# Antibody mutations against a Bacillales type II restriction endonuclease family protein

Target (residues written without a prefix): MTGKQFEEYLYHLLSKKGYKVRLTKTTGDFGADLLLTSPTGKCIVVQVKRYKKNVGIKAVQEVGTAMPHYQASEAWVVTNSYYTKAACTLAKSNDVHLYNREDLINWIVKVKKTKVS

Starting Fv (heavy chain H: and light chain L:, each numbered sequentially): VH: DVQLQESGPSLVKPSQTLSLTCSVTGDSKTGSVWSWIRKFPGNRLEYMGYVMKNGKTEYNPSLKSRISITRDTSKNQYYLDLNSVTTEDTATYYCANGGLRYWGQGTLVTVSA VL: DIVLTQSPATLSVTPGNSVSLSCRASQSVSYLLHWYQQKSHESPRLLIKYIEFLMSGIPSRFSGSGSGTDFTLSINSVETEDFGMYFCQQSNKFPFTFGGGTKLEIK

A model of the two together, with the target as the first chain:
């Protein structure tokens, strides 16, 4: 699964969780890959990382600085891997939410349970 | 939900510093970006600037270094200082979150001799 | 600075009729164009984000469309509570800017 395929997978997964999802056109310019609107109207910028190794501070820095531009209230990093200690520390101080492989598995399980019922 | 409330003087003399406080209550998780916006007589809105939780700021160049936006996260308060005011700074001042979803009620500040 | 030009400046309408409000940008603002309503003695109310995303609690008679530099807020079957000022706002390039507004009033 490529990084682009992973972004598209997350687009559909998050849509099934009830978010309105937009793929951003200017990846890297503003540090976001997805823009979400929650059912309650919360606007979230998301940086997506498909890595074999731990995600470092760069992803946290990029998505954090995207919030004013997108007028978002939250910033997320989502990965199929894990985060370095430095990334976790920076995320806490910059109010960036980190989601790892276990978080993704939990999202997938919840979506499947809702779909079956 | 988030509630915002502006406070400060309603009358300021020319050449003085306009100082306002925005007090935030409710869900603190929405507090990553905080903005100040003003509305002039005649319904013109101006985005003044923002401060982020990490301390980063950006200010409208029209305010030419006269502006400072600061925060005290322990009090959930955000501050606007506008130096060297003139009568052209007379406006209703609003604080808002970064998404401009939640706004304070606004406070009219008149700059008059 | 990106200039947002709203037209008309004033729009008189009989309740029940539909209207469209225009916002034109001096350069592309991509999809980072938002719409607000402001009634007398109230704070601005966010109606629509990102051209077309209707905020929770906003009636479905409101809709947004457009792209790049040309944007429209549409109100189907205007109701009496809809009268007031409407502003577009861009967040594509700092400083973020607002349009001059359209006053929607009863005919």
């Amino acid at each position: 699964m490529t990084g682009k395929q992973f972004e598209e997978y997350l687009y559909h997964l998050l849509s099934k969780k009830g978010y309105k999802v937009r793929l951003t056109k200017t990846t890297g310019d503003f540090g976001a890959d997805l823009l979400l609107t929650s059912p309650t109207g919360k606007c979230i910028v998301v940086q997506v990382k498909r890595y074999k190794k731990n995600v470092g501070i760069k992803a946290v820095q990029e998505v954090g600085t995207a919030m004013p531009h997108y007028q978002a209230s939250e910033a997320w990093v989502v990965t199929n891997s894990y985060y370095t200690k430095a990334a976790c520390t920076l995320a806490k101080s910059n109010d960036v939410h980190l989601y790892n492989r276990e978080d993704l598995i939990n999202w997938i399980v919840k979506v499947k349970k809702t779909k079956v019922s | 939900d988030v509630q915002l409330q502006e406070s400060g003087p309603s009358l300021v003399k020319p050449s003085q510093t306009l100082s306002l406080t925005c007090s935030v209550t409710g869900d603190s998780k929405t507090g990553s970006v905080w903005s100040w916006i003003r509305k002039f007589p005649g319904n013109r809105l101006e985005y003044m600037g923002y401060v982020m939780k990490n301390g980063k700021t950006e200010y409208n160049p029209s305010l030419k270094s006269r502006i400072s936006i600061t925060r005290d996260t322990s009090k959930n308060q955000y501050y606007l200082d506008l130096n060297s005011v003139t009568t052209e700074d007379t406006a209703t001042y609003y604080c808002a979150n970064g998404g401009l979803r939640y706004w304070g009620q606004g406070t009219l500040v008149t700059v008059s001799a | 600075d990106i200039v947002l030009t709203q037209s008309p400046a004033t729009l008189s309408v009989t309740p029940g009729n539909s209207v469209s409000l225009s916002c034109r940008a001096s350069q592309s603002v991509s999809y980072l164009l938002h719409w607000y309503q402001q009634k007398s003695h109230e704070s601005p109310r966010l109606l629509i984000k990102y051209i077309e995303f209707l905020m929770s609690g906003i009636p479905s008679r409101f809709s947004g469309s457009g792209s790049g530099t040309d944007f429209t807020l549409s109100i189907n079957s205007v109701e009496t509570e809809d009268f007031g000022m409407y502003f577009c706002q861009q967040s594509n390039k700092f400083p973020f800017t607002f349009g001059g507004g359209t006053k929607l009033e009863i005919k």

All structures here are computer models, and every effect on binding is predicted from them rather than measured.

## H:K53Y/L:S91D

Problem: H:K53 forms a salt bridge with D95, while L:S91 hydrogen-bonds to the H69 backbone and rests against Q71. What does H:K53Y/L:S91D do?

Solution: The mutant is predicted to bind far worse than the starting design, which remains the current lead. It cannot be placed reliably on the target. Losing the salt bridge or burying an acid near backbone carbonyls could be responsible.

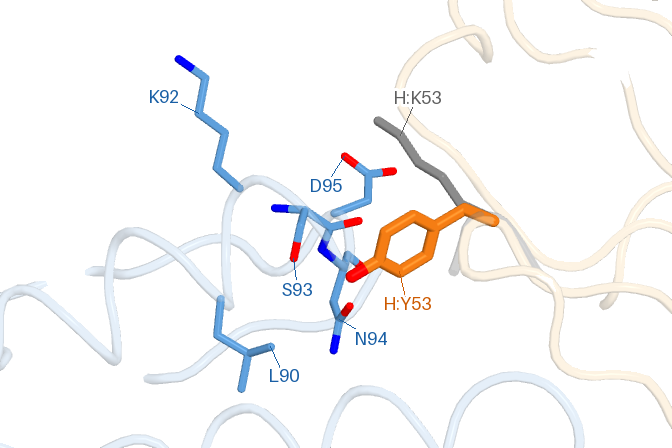
H:K53Y near N94 and D95, overlaid on the earlier pose, with old side chain gray, new orange and target residues blue. These views use one predicted model apiece and draw its polar contacts as dashes; the discussion ignores those that don't recur across predictions.

## H:N54R/H:G99I

Problem: H:N54 only brushes N94, and H:G99 grazes Q71. How do the larger residues of H:N54R/H:G99I fare?

Solution: Predicted binding is worse. Arginine lies against N94 and isoleucine against Q71, A72 and S73, but L:N92 loses its backbone bond to H69 and L:Y31 leaves Y70. The added bulk may shift the light chain.

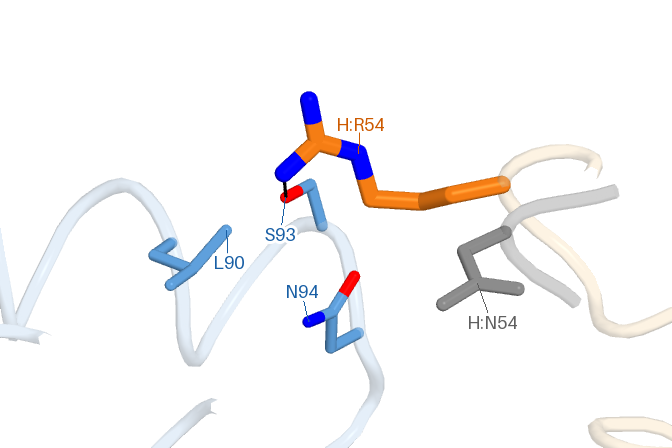
H:N54R beside L90, S93 and N94.

## H:S32G/H:G98A/L:L32Y/L:F53H

Problem: H:S32 touches M67 and hydrogen-bonds to D95, H:G98 skims Q71, L:L32 contacts H69 and Y70, and L:F53 meets K20. What follows from H:S32G/H:G98A/L:L32Y/L:F53H?

Solution: This mutant is predicted to bind much worse. The glycine, alanine and histidine make only faint contact, the tyrosine keeps Y70 but not H69, and L:S91 loses a bond to H69. A looser hold there may matter, though no mutation is isolated.

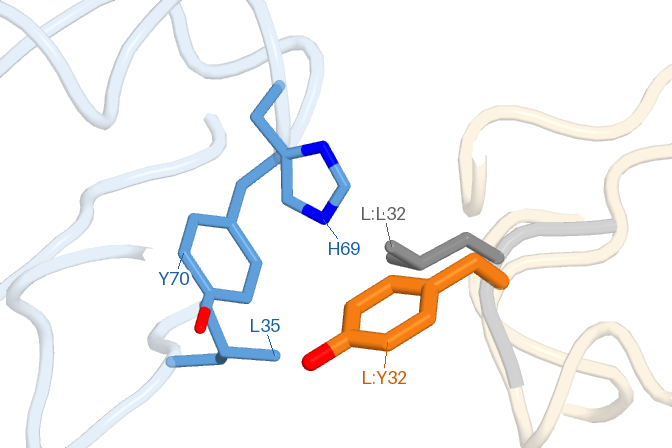
L:L32Y with L35, H69 and Y70.

## H:L100M/L:Y31D

Problem: H:L100 sits against Q71, and L:Y31 against R22 and Y70. What is the effect of H:L100M/L:Y31D?

Solution: The pair is predicted to bind better and becomes the current lead. Methionine keeps the Q71 contact, and aspartate takes over the R22 salt bridge from L:E52. That charge pairing may help, but so may methionine's flexibility.

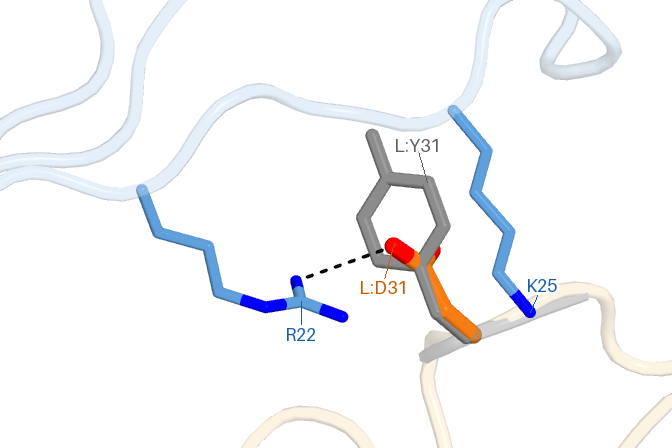
L:Y31D near R22 and K25, with the old binder overlaid on the new pose.

## L:E52D/L:K93T

Problem: L:E52 now just reaches R22, and L:K93 is at the fringe of H69. Does L:E52D/L:K93T matter?

Solution: Predicted binding is essentially unchanged, so the current lead stays. L:D52 forms a salt bridge with R22, while threonine remains peripheral. With L:D31 already there, another acid may add little.

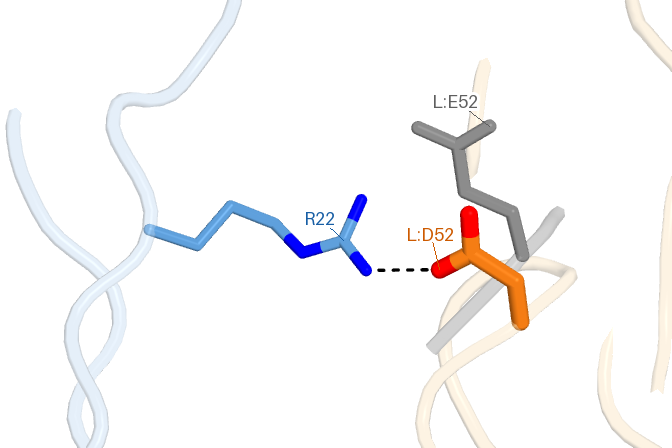
L:E52D beside R22.

## L:D31F/L:E52D

Problem: L:D31 pairs with R22, which L:E52 only grazes. What happens with L:D31F/L:E52D?

Solution: The mutant is predicted to bind about as well as the current lead and is not kept. Phenylalanine spreads over R22, T27, L35 and Y70, while L:D52 supplies the salt bridge. R22 seems to accept an acid from either position.

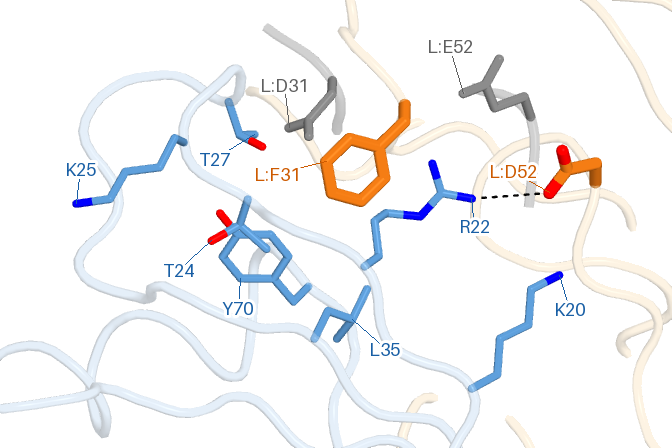
L:D31F/L:E52D among R22, T27, L35 and Y70.

## H:G98A/L:F53E

Problem: H:G98 lightly touches S73, and L:F53 lies against K20 and T37. How does H:G98A/L:F53E compare?

Solution: No real change in binding is predicted, and neither mutation is retained. Alanine stays marginal. Glutamate touches K20, pairs with R22 and hydrogen-bonds to T37, perhaps just repaying the loss of the ring.

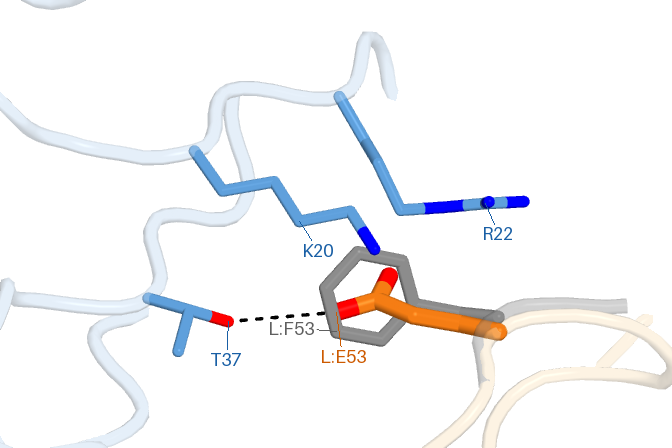
L:F53E with K20, R22 and T37.

## H:Y50G/L:F53V

Problem: H:Y50 rests on P68, and L:F53 on K20 and T37. What comes of shrinking both with H:Y50G/L:F53V?

Solution: The mutant is predicted to bind worse. Glycine has no lasting contact, valine touches R22 instead, and the heavy chain loses contacts with M67, N94 and D95. Aromatic rings stack well on proline, so uncovering P68 is a plausible cost.

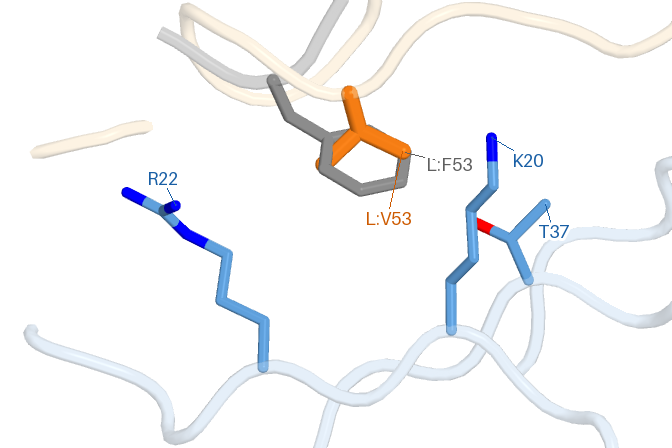
L:F53V near K20, R22 and T37.

## H:S32L/H:Y50S

Problem: H:S32 meets M67 and bonds to D95, while H:Y50 covers P68. What does H:S32L/H:Y50S bring?

Solution: Binding is predicted to be far worse. Leucine touches M67 and D95 but cannot hydrogen-bond through its side chain, and serine makes no consistent contact. Both mutants lacking H:Y50 decline, suggesting that the ring matters.

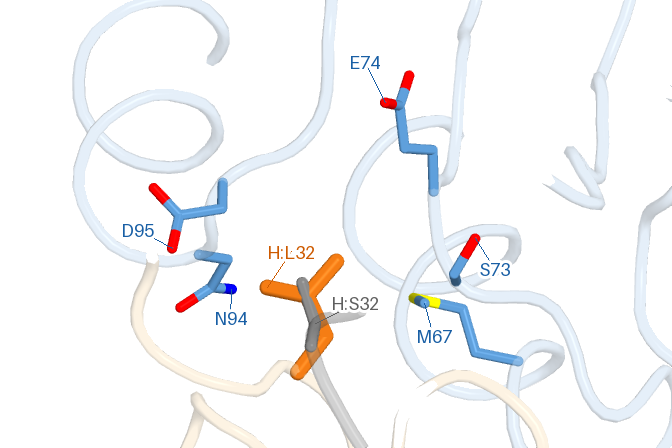
H:S32L near M67 and D95.

## H:G99S/L:L32N/L:K49Y/L:S91K

Problem: H:G99 skims Q71 to S73, and L:L32 contacts H69 and Y70. L:K49 touches C43 and bonds to the Q71 backbone, while L:S91 bonds to H69. How does H:G99S/L:L32N/L:K49Y/L:S91K fare?

Solution: It is predicted to bind much worse, and no dependable binding arrangement emerges. The cause cannot be singled out, but both mutants that put a larger, charged residue at L:S91 end this way, hinting at a tight site.

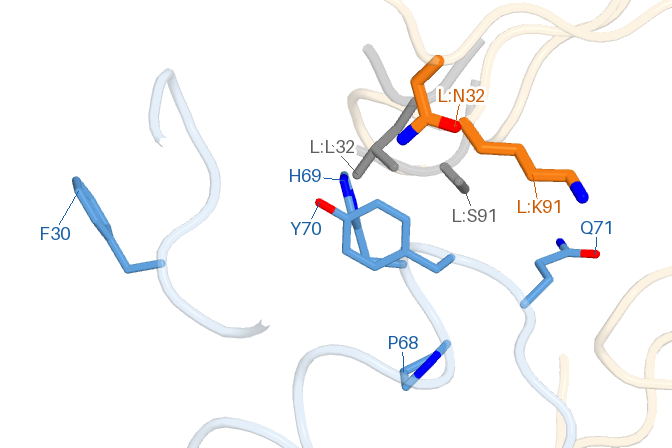
L:S91K/L:L32N around P68, H69, Y70 and Q71.

## H:G99N/L:F94Y

Problem: H:G99 lies loosely along Q71 to S73, and L:F94 hardly reaches H69. What does H:G99N/L:F94Y change?

Solution: The prediction is for worse binding. Asparagine presses on A72 and S73, tyrosine stays peripheral, and H:V33 loses P68. A side chain replacing H:G99 may nudge the heavy chain away.

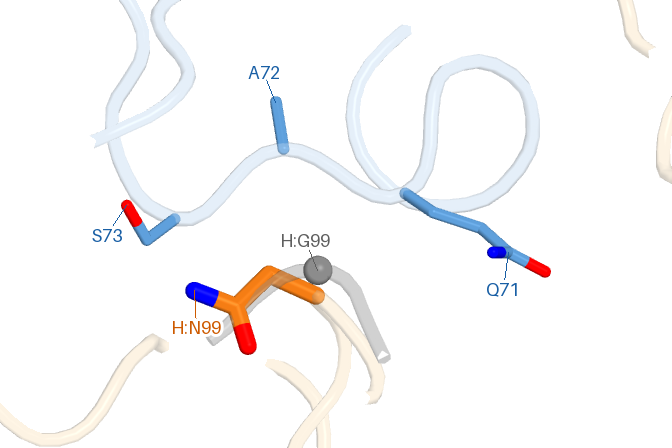
H:G99N beside Q71, A72 and S73.

## H:S32G/L:F53L/L:N92E/L:F96Y

Problem: H:S32 contacts M67 and D95, and L:F53 contacts K20 and T37. The L:N92 backbone bonds to H69, and L:F96 leans on P68 and H69. What results from H:S32G/L:F53L/L:N92E/L:F96Y?

Solution: The mutant is predicted to bind better, making it the current lead. Tyrosine adds hydrogen bonds to the P68 and H69 backbone, glutamate preserves the H69 bond, and leucine keeps T37. Glycine touches little, and H:K53 loses its D95 salt bridge. The new hydroxyl is an attractive explanation, though it is never tested alone.

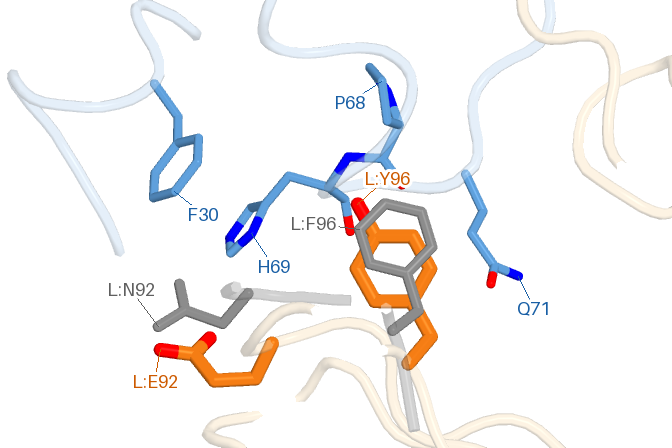
L:F96Y/L:N92E near P68, H69 and Q71.

## H:G31N/H:M52F

Problem: H:G31 grazes D95, and H:M52 lies over M67 and P68. What is the outcome of H:G31N/H:M52F?

Solution: Far worse binding is predicted. Asparagine touches M67 and S73 and bonds to the A72 backbone, while phenylalanine gains G64 but leaves P68. These contacts do not readily explain so large a drop.

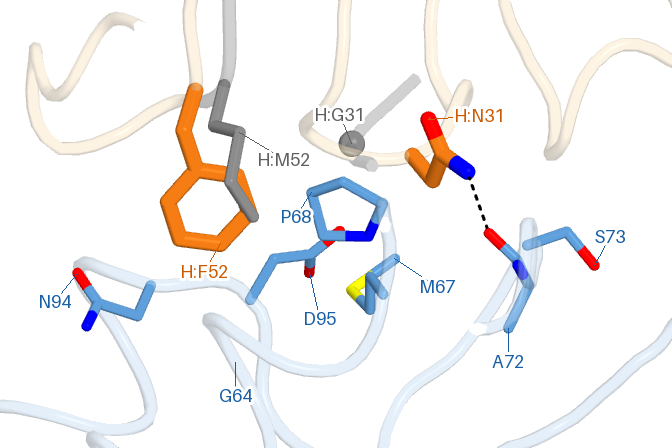
H:M52F/H:G31N with G64, M67, P68, A72 and S73.

## H:M52F/L:L32V

Problem: H:M52 contacts M67 and P68, and L:L32 contacts H69 and Y70. How does H:M52F/L:L32V perform?

Solution: This mutant is predicted to bind better and takes over as the current lead. Phenylalanine now spans G64, M67 and P68, and valine keeps H69 and Y70. H:K53 and L:D31 gain bonds to the backbones of N94 and K25, respectively. The ring appears to suit this helical surface, which casts suspicion on H:G31N in the previous mutant, although L:L32V may be what lets it fit.

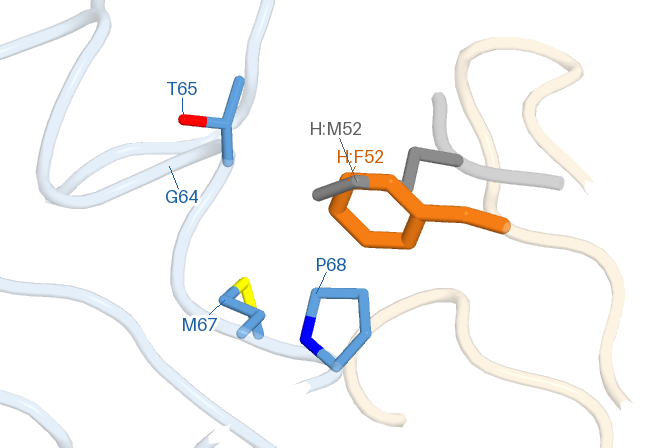
H:M52F over G64, T65, M67 and P68.

## H:G99D/L:L53T

Problem: H:G99 is in faint contact with C43 and Q71 to S73, while L:L53 now covers K20, V21, R22, L36 and T37. What does H:G99D/L:L53T do?

Solution: It is predicted to bind far worse, leaving the current lead in place. Aspartate hydrogen-bonds to S73 and the C43 backbone, but H:M100 loses Q71 and threonine only skims the strands. Burying a charge and giving up leucine's coverage could both contribute.

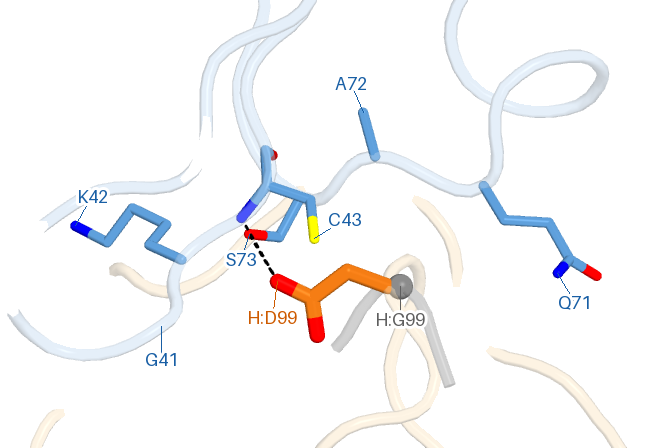
H:G99D near C43, Q71, A72 and S73.

## What the predictions favor

The best design overall carries H:S32G/H:M52F/H:L100M and L:Y31D/L:L32V/L:F53L/L:N92E/L:F96Y. It is predicted to bind far better than the start, with a confidently modelled interface.

Final Fv: VH: DVQLQESGPSLVKPSQTLSLTCSVTGDSKTGGVWSWIRKFPGNRLEYMGYVFKNGKTEYNPSLKSRISITRDTSKNQYYLDLNSVTTEDTATYYCANGGMRYWGQGTLVTVSA VL: DIVLTQSPATLSVTPGNSVSLSCRASQSVSDVLHWYQQKSHESPRLLIKYIELLMSGIPSRFSGSGSGTDFTLSINSVETEDFGMYFCQQSEKFPYTFGGGTKLEIK

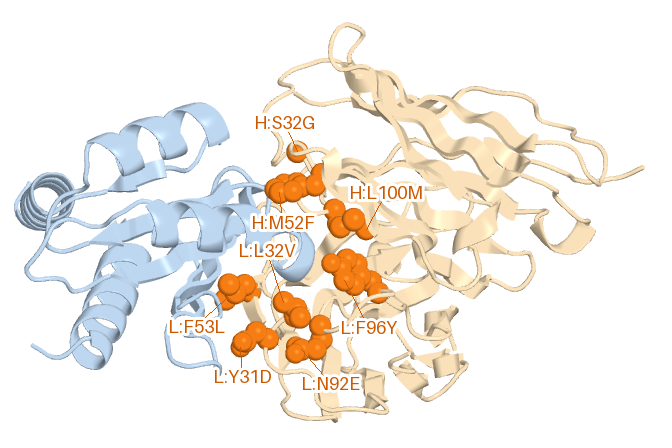
The final complex, with the target pale blue, the binder pale orange and mutated side chains as orange spheres.

The modelled interface centers on target residues M67 to Q71. The predictions favor aromatic cover for P68 from H:Y50 and H:F52, and a modest aliphatic residue such as L:V32 against H69 and Y70. The backbone from P68 to Q71 takes hydrogen bonds from L:Y96, L:S91, L:Y50 and L:K49, while L:Q89 and H:M100 also engage Q71.

On the neighboring strands, the models favor an acidic partner for R22, from L:D31 or L:E52, with no evident reward for more. L:L53 gives nonpolar cover from K20 to T37's side of the sheet, though glutamate there appears as acceptable as the original phenylalanine.

The predictions argue against shrinking H:Y50, putting charge at L:S91 or adding a side chain at H:G99 and, less firmly, H:G31. Each of these is tested only alongside other mutations, so the blame is inferred. Extra local contacts often accompany worse predicted binding, so preserving the hold on P68 to Q71 appears to come first.